Client: The target is a bacterial peptidase: MILSFRSRGLKRLHVKGDPRGLNPQHVAKIELILDMLDHARAPEDMNLAKLDFHKLTGENPPRWSVHINGNWCITFAFDGEDVVAVDYEDYH

The starting nanobody, numbered sequentially along its chain, is: QVQLQESGGGLVQAGGSLRLSCTVSGRTSRPGNMGWFRQAAGKGREFVAAMSSYSGSTYHTDSVKGRFTISKDSAKNTMYLQMNSLKPEDTAVYYCAHAFPLPDSGEILFLNNWGQGTQVTVSS

Here is the predicted structure of the unmutated complex.
Amino acid sequence: MILSFRSRGLKRLHVKGDPRGLNPQHVAKIELILDMLDHARAPEDMNLAKLDFHKLTGENPPRWSVHINGNWCITFAFDGEDVVAVDYEDYH
Amino acid sequence: QVQLQESGGGLVQAGGSLRLSCTVSGRTSRPGNMGWFRQAAGKGREFVAAMSSYSGSTYHTDSVKGRFTISKDSAKNTMYLQMNSLKPEDTAVYYCAHAFPLPDSGEILFLNNWGQGTQVTVSS
Repeated sequence: MILSFRSRGLKRLHVKGDPRGLNPQHVAKIELILDMLDHARAPEDMNLAKLDFHKLTGENPPRWSVHINGNWCITFAFDGEDVVAVDYEDYH
Repeated sequence: QVQLQESGGGLVQAGGSLRLSCTVSGRTSRPGNMGWFRQAAGKGREFVAAMSSYSGSTYHTDSVKGRFTISKDSAKNTMYLQMNSLKPEDTAVYYCAHAFPLPDSGEILFLNNWGQGTQVTVSS
């Protein structure tokens, strides 16, 4: 279950269904990724084809990334079976 | 952990109807993106239908379009599959799972968290 966000835009979308502040072309895939994270139990649950899942180097505590489009990613960490510090980043 | 429970399977004559239920329980109050898969004897598990939790859009495999309808009752954390005009080819174990239709390809992603399944048998 997602417990926290770094991104206010992602939080607004997830909690209120309000896409303001997000690229409209990304919204459908962002909603899908957030819903996957809300039901994931471990980082490896996000290791699915076409998401380009990987662990971010140099992060402490550990963080992972999945791909939206272009250079944009959703990044996250786990606290037990819960997801925390979800962010929306231009990765590169 | 989220738990999925299927029910509503059984034996029915060809042309008949059944309604399957999938109840979601555990730590989350949201059922999320849900879908139905089925596995006939000696075959792999195949996608049947899914519903987006945000848009309400539904997705069906071609062989069930017009016969099967996916729906949900958010107050009960329950997803349904209404199966009409059943055929012997629909005989399978039906599973619910978290299912995520990719908007750009139509590919259905799923989490590896399955219910126990419910048997549907359609006699001719």

Consultant: All structures and binding outcomes here are predictions, with no affinity measurements behind them.

Client: What happens with Y54->F, F100->L, P101->R and L111->F in the nanobody?

Consultant: This variant is predicted to weaken binding. In the starting design, our baseline, CDR2's Y54 rests on the target's E31. In CDR3, F100 lies against the target's L32, D35 and M36, P101 grazes L32, and L111 meets H39 and D45. No reliable pose emerges, so poorer packing at 100 or crowding at 111 are only possibilities.

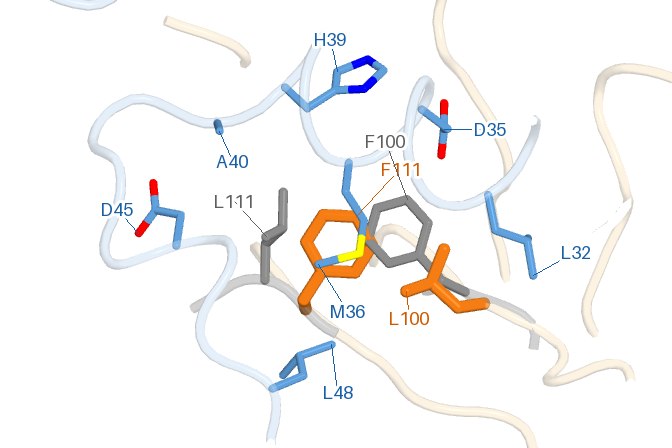
L111->F and F100->L near the target's L32, M36 and H39, with old side chains gray, new ones orange and target residues blue. Dashes in these pictures mark polar contacts in a single prediction; the description keeps to bonds found in a majority of the models.

Client: And P31->L, G32->S, S52->F and L111->A?

Consultant: Predicted binding weakens sharply, with no dependable pose. CDR1's P31 and G32 only brush the target, and S52 has no steady contact. Alanine may be too short to replace L111's packing, though the other replacements could distort their loops.

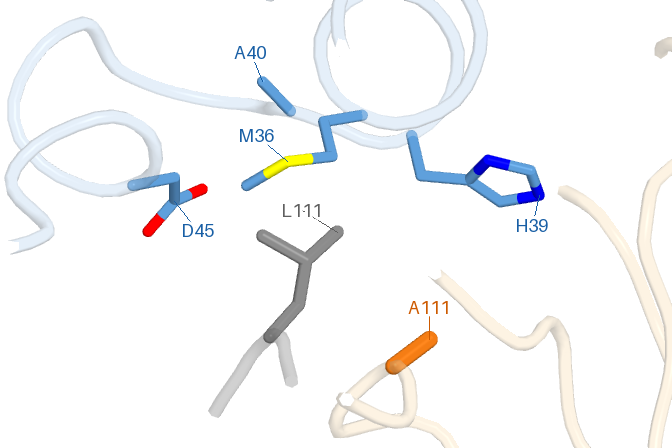
L111->A beside the target's M36, H39 and D45.

Client: How about P31->N, Y54->N, L109->E and L111->I?

Consultant: They are predicted to weaken binding greatly. The baseline's L109, in CDR3, sits against a hydrophobic patch formed by the target's M36, L48 and L51. Burying a charged glutamate there is plausibly costly, but an uncertain pose and four replacements leave the cause open.

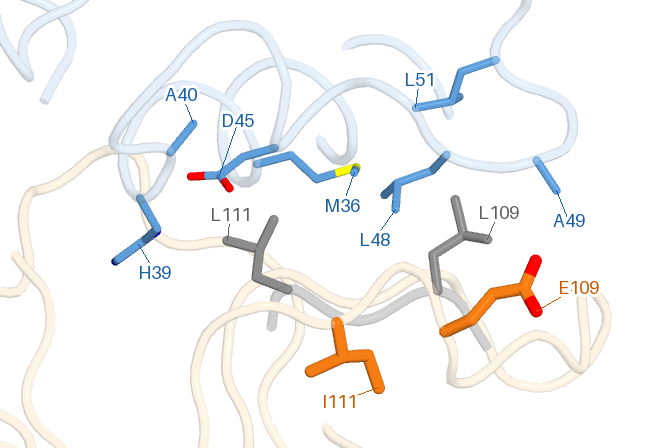
L109->E and L111->I, overlaid on the baseline pose, near the target's M36, L48 and L51.

Client: What do T28->S, N33->L, L111->K and N113->L do?

Consultant: Expect much weaker binding. In the baseline, T28 makes only glancing contacts, N33 hydrogen-bonds to the target's D35, and N113 leans on its R41. Leucine cannot form N33's side-chain bond, and lysine puts charge into a packing position. Either could matter, but the variant cannot be placed reliably.

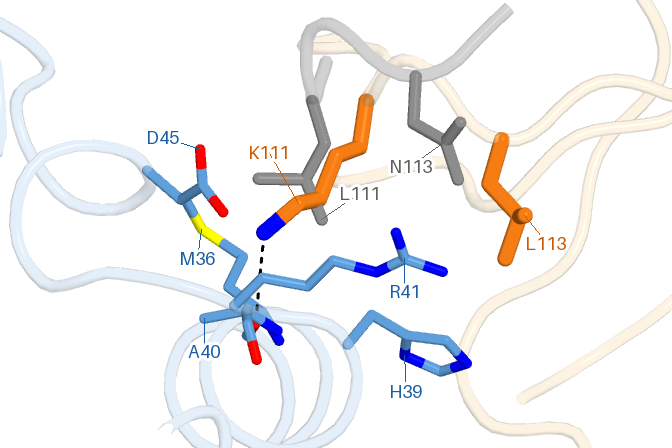
L111->K and N113->L near the target's H39, R41 and D45.

Client: Take R27->L, P31->Y, L111->N and N113->S.

Consultant: Binding is predicted to weaken substantially, again without a trustworthy pose. Leucine cannot keep the salt bridge from CDR1's R27 to the target's D82, and asparagine makes 111 polar. Every variant so far replaces L111, which makes it a suspect, although never on its own.

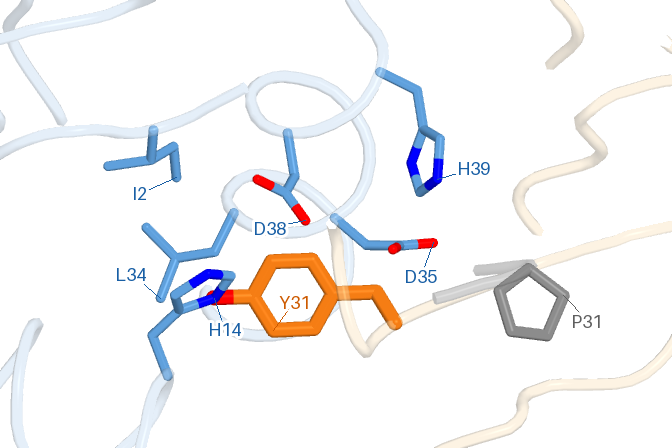
P31->Y, overlaid on the baseline pose, near the target's D35, D38 and H39.

Client: What about S105->P alone?

Consultant: It is predicted to weaken binding. S105 has no steady target contact, and the variant has no convincing pose, so contacts don't explain this. Proline may restrict the backbone in a way CDR3 cannot accommodate.

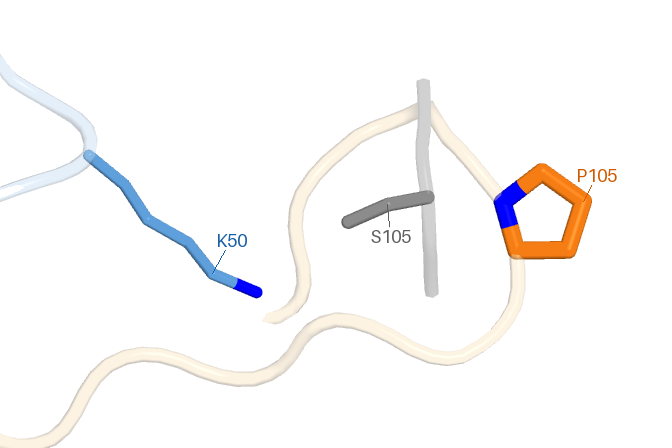
S105->P near the target's K50.

Client: How do T28->R, R30->K, G32->M and P101->L fare?

Consultant: The prediction is weaker binding. R28 gains packing on the target's M1 and a salt bridge to D38, while L101 still just grazes L32. However, K30 and M32 make no steady contact, and the backbone hydrogen bonds from binder positions 30 and 33 to the target's H39 and D35 disappear. Disturbing CDR1's placement may cost more than the salt bridge returns.

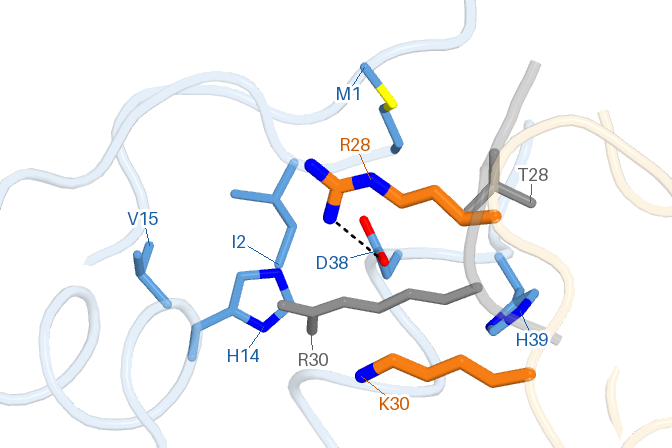
T28->R and R30->K near the target's M1, D38 and H39.

Client: And Y54->N by itself?

Consultant: Predicted binding is essentially unchanged. Asparagine hardly reaches the target's E31, and the binder's N33 stops packing on D35, so the ring seems dispensable here. We keep the starting baseline.

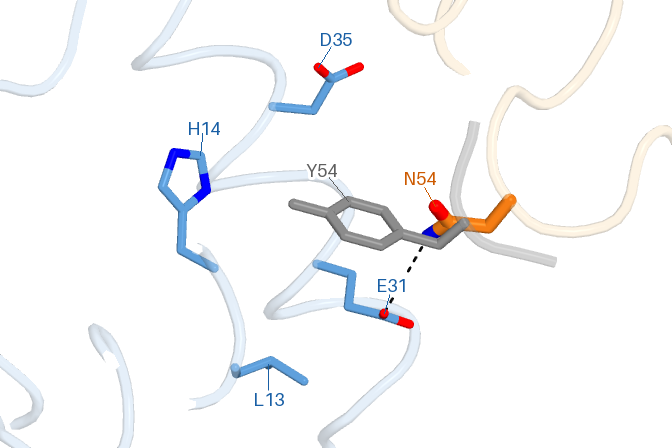
Y54->N beside the target's E31 and D35.

Client: What does F100->Y do?

Consultant: It is predicted to strengthen binding. Tyrosine keeps the packing on the target's L32, D35 and M36 and adds a hydrogen bond to D35. The binder's L111 gains contact with M36, while N33 loses its side-chain bond to D35. A ring with a hydroxyl seems to suit this partly hydrophobic, partly acidic helix face. This becomes the baseline.

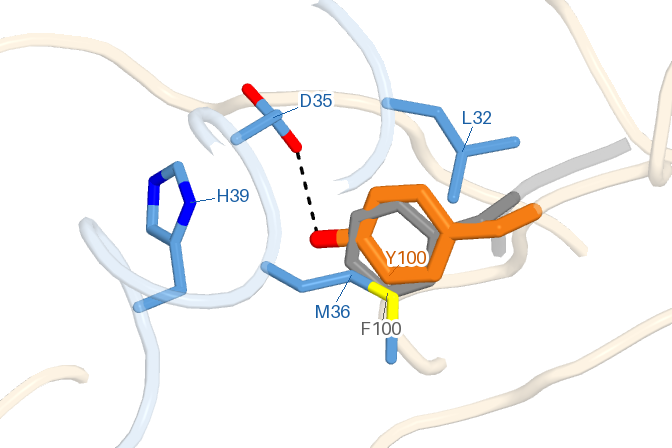
F100->Y against the target's L32, D35 and M36.

Client: On that baseline, how about S29->L, R30->A, L102->Y and L111->N?

Consultant: A large weakening of binding is predicted, and the pose is unresolved. In this baseline S29 hydrogen-bonds to the target's D38, while R30 forms a salt bridge with D38 and reaches H14's backbone. Leucine and alanine side chains can do none of that. L102's packing on the target's K50 and L111's on M36 and H39 are also at stake, so the blame cannot be assigned.

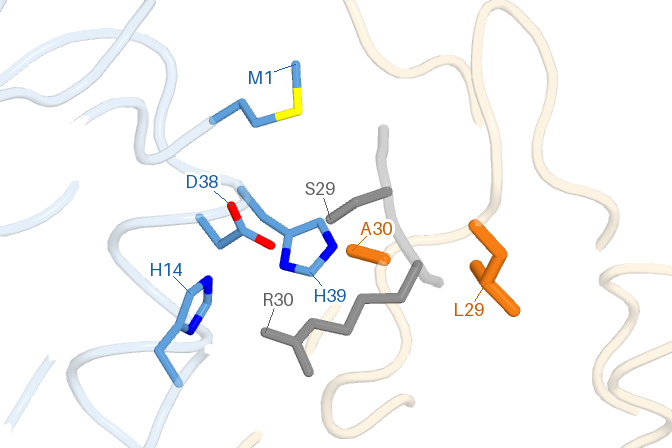
R30->A and S29->L, overlaid on the baseline pose, near the target's H14, D38 and H39.

Client: What about G32->A with Y54->W?

Consultant: Together they are predicted to weaken binding. Tryptophan still rests on the target's E31, and alanine still only skims D35 and H39. The binder's N33 regains its bond to D35, but R30 and P31 lose their backbone hydrogen bonds to H39. Replacing a flexible glycine may shift CDR1, though tryptophan could contribute.

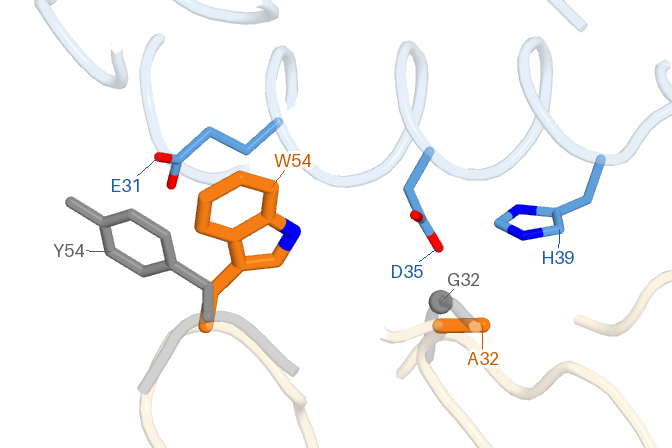
Y54->W and G32->A near the target's E31, D35 and H39.

Client: And R30->P?

Consultant: Binding is expected to weaken. Proline keeps none of arginine's bonds to the target's H14, D38 and H39, and a new hydrogen bond from the binder's N113 to the target's R41 apparently doesn't compensate. This single replacement points to R30's value, through its contacts, the loop shape it allows, or both.

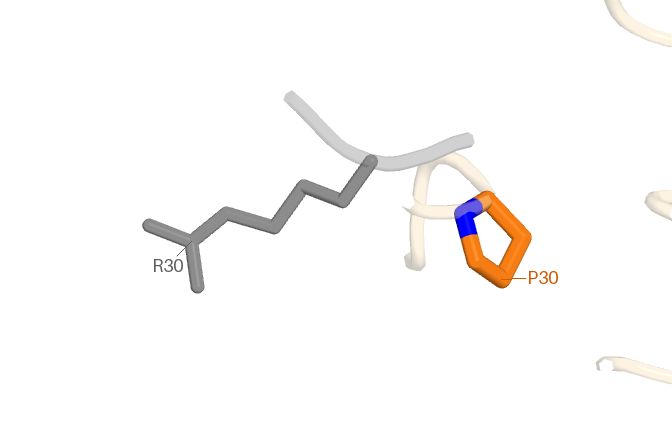
R30->P, with the baseline binder overlaid on the variant's pose and no target residue close enough to draw.

Client: What comes of P101->R and N112->P?

Consultant: The pair is predicted to strengthen binding and is carried forward. R101 only grazes the target's L32, as proline did. Where N112 brushed the target's R41, P112 packs on D45, and the neighboring N113 gains a hydrogen bond to H39's backbone. Proline may steady the end of CDR3, but neither replacement is isolated.

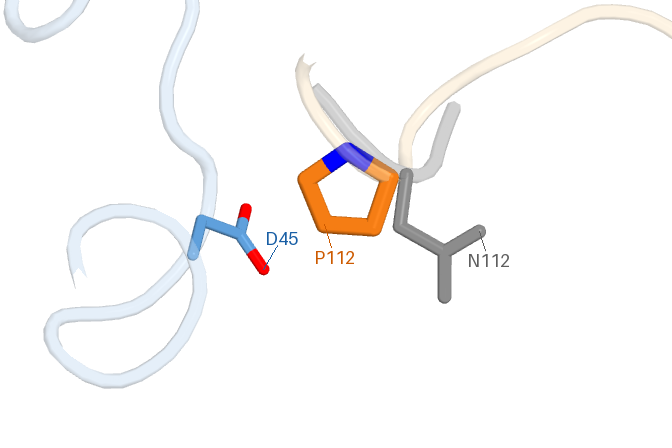
N112->P beside the target's D45.

Client: How about R27->H and N33->Q?

Consultant: They leave predicted binding about level, so the baseline stays. H27 loses the salt bridge to the target's D82 and most of the contact with M1, suggesting that neither is essential. Q33 keeps the backbone hydrogen bond to D35, which needs no particular side chain.

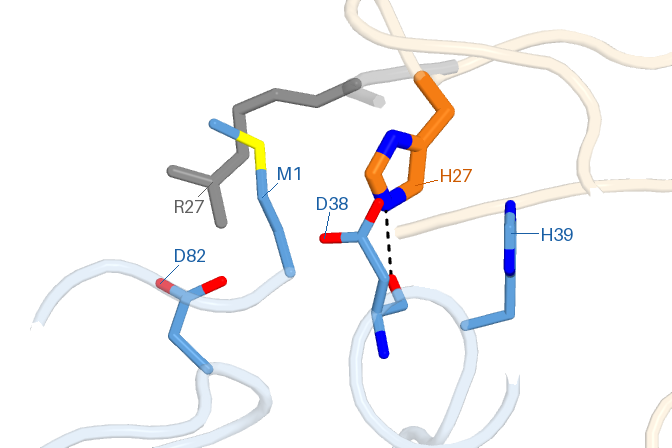
R27->H near the target's M1 and D82.

Client: And S29->R, M34->L, S52->N and F110->Y?

Consultant: Stronger binding is predicted, making this the baseline. Serine's hydrogen bond to the target's D38 becomes a salt bridge, and the longer R29 also packs on M1 and bonds to I2's backbone. L34 stays out of contact, N52 grazes the target's L32, and Y110 brushes L48 as phenylalanine did. The binder's N33 and Y54 gain contacts with D35, including a hydrogen bond from Y54, while N113 loses its bond to H39. R29 is the likeliest contributor, though the credit belongs to the set.

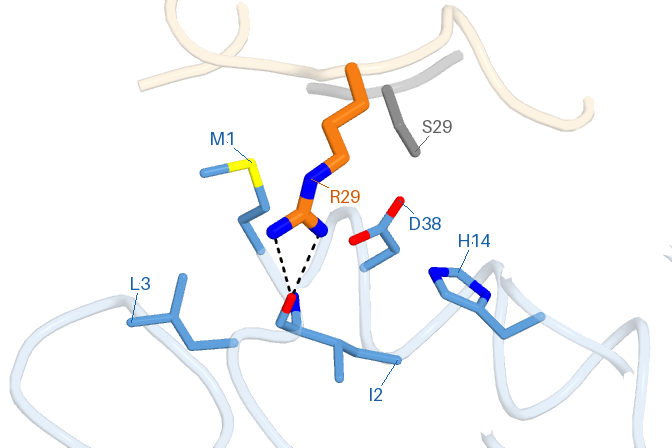
S29->R near the target's M1, I2 and D38.

Client: What does E107->Q do?

Consultant: It makes no appreciable difference to predicted binding and is not kept. Both side chains pack on the target's K50. The starting design's salt bridge there is already absent from this baseline, so the charge seems to add little.

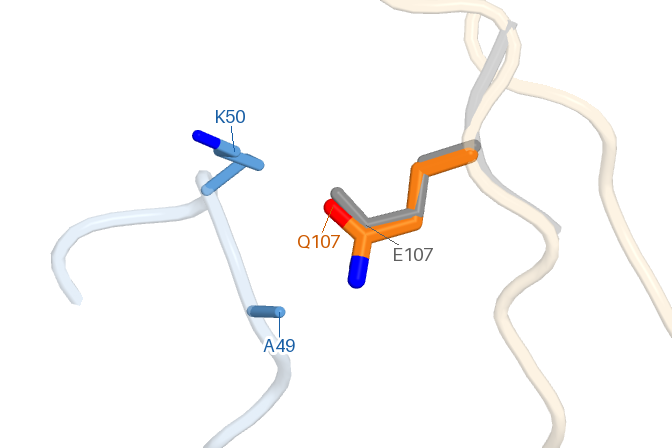
E107->Q beside the target's A49 and K50.

Client: How about G32->A with P103->A?

Consultant: This variant is predicted to weaken binding severely. CDR3's P103 packs on the target's A28 and K29, whereas neither alanine holds a steady contact. The binder's V2, R27 and T28 lose polar bonds to the target's R41, D82 and H39, respectively, despite new packing by V2 and L102. Both loops may shift, and their shares cannot be separated.

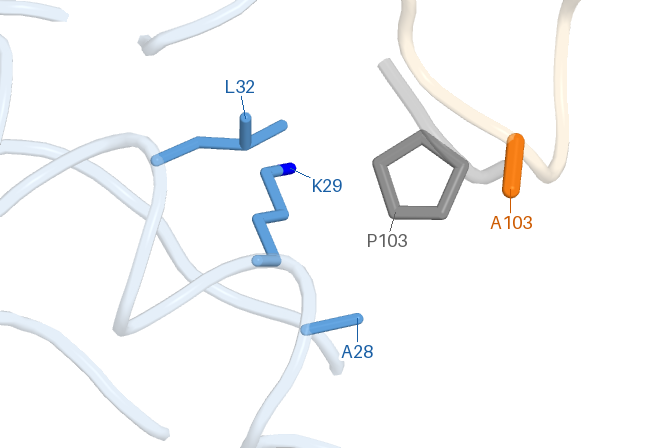
P103->A near the target's A28, K29 and L32.

Client: Which design comes out best overall?

Consultant: The one carrying S29->R, M34->L, S52->N, F100->Y, P101->R, F110->Y and N112->P. It has a confidently modelled interface and is predicted to bind far more strongly than the start.

Its sequence is: QVQLQESGGGLVQAGGSLRLSCTVSGRTRRPGNLGWFRQAAGKGREFVAAMNSYSGSTYHTDSVKGRFTISKDSAKNTMYLQMNSLKPEDTAVYYCAHAYRLPDSGEILYLPNWGQGTQVTVSS

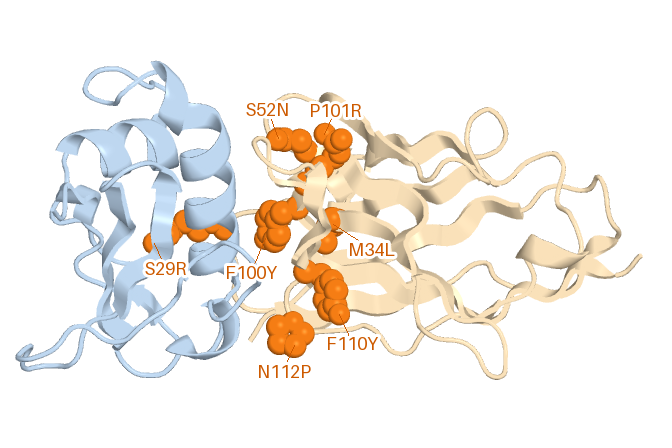
The whole final complex, with the target pale blue, the binder pale orange and side chains that differ from the start as orange spheres.

Client: So what does this target want from a binder?

Consultant: The predictions favor a CDR3 that covers the target's L32, M36, L48 and L51, with tyrosine at binder position 100, also bonding to D35, and leucines at 109 and 111. Prolines at 103 and 112 supply packing on either side. In CDR1 they favor arginines at 29 and 30, reaching the target's D38 and nearby backbone, and a loop shape that preserves hydrogen bonds to D35 and H39. Binder positions 27, 54 and 107 tolerate some replacements.

They disfavor proline at 30 or 105. On evidence from combined replacements only, they also argue against replacing G32 or P103, putting charge at 109, or changing L111.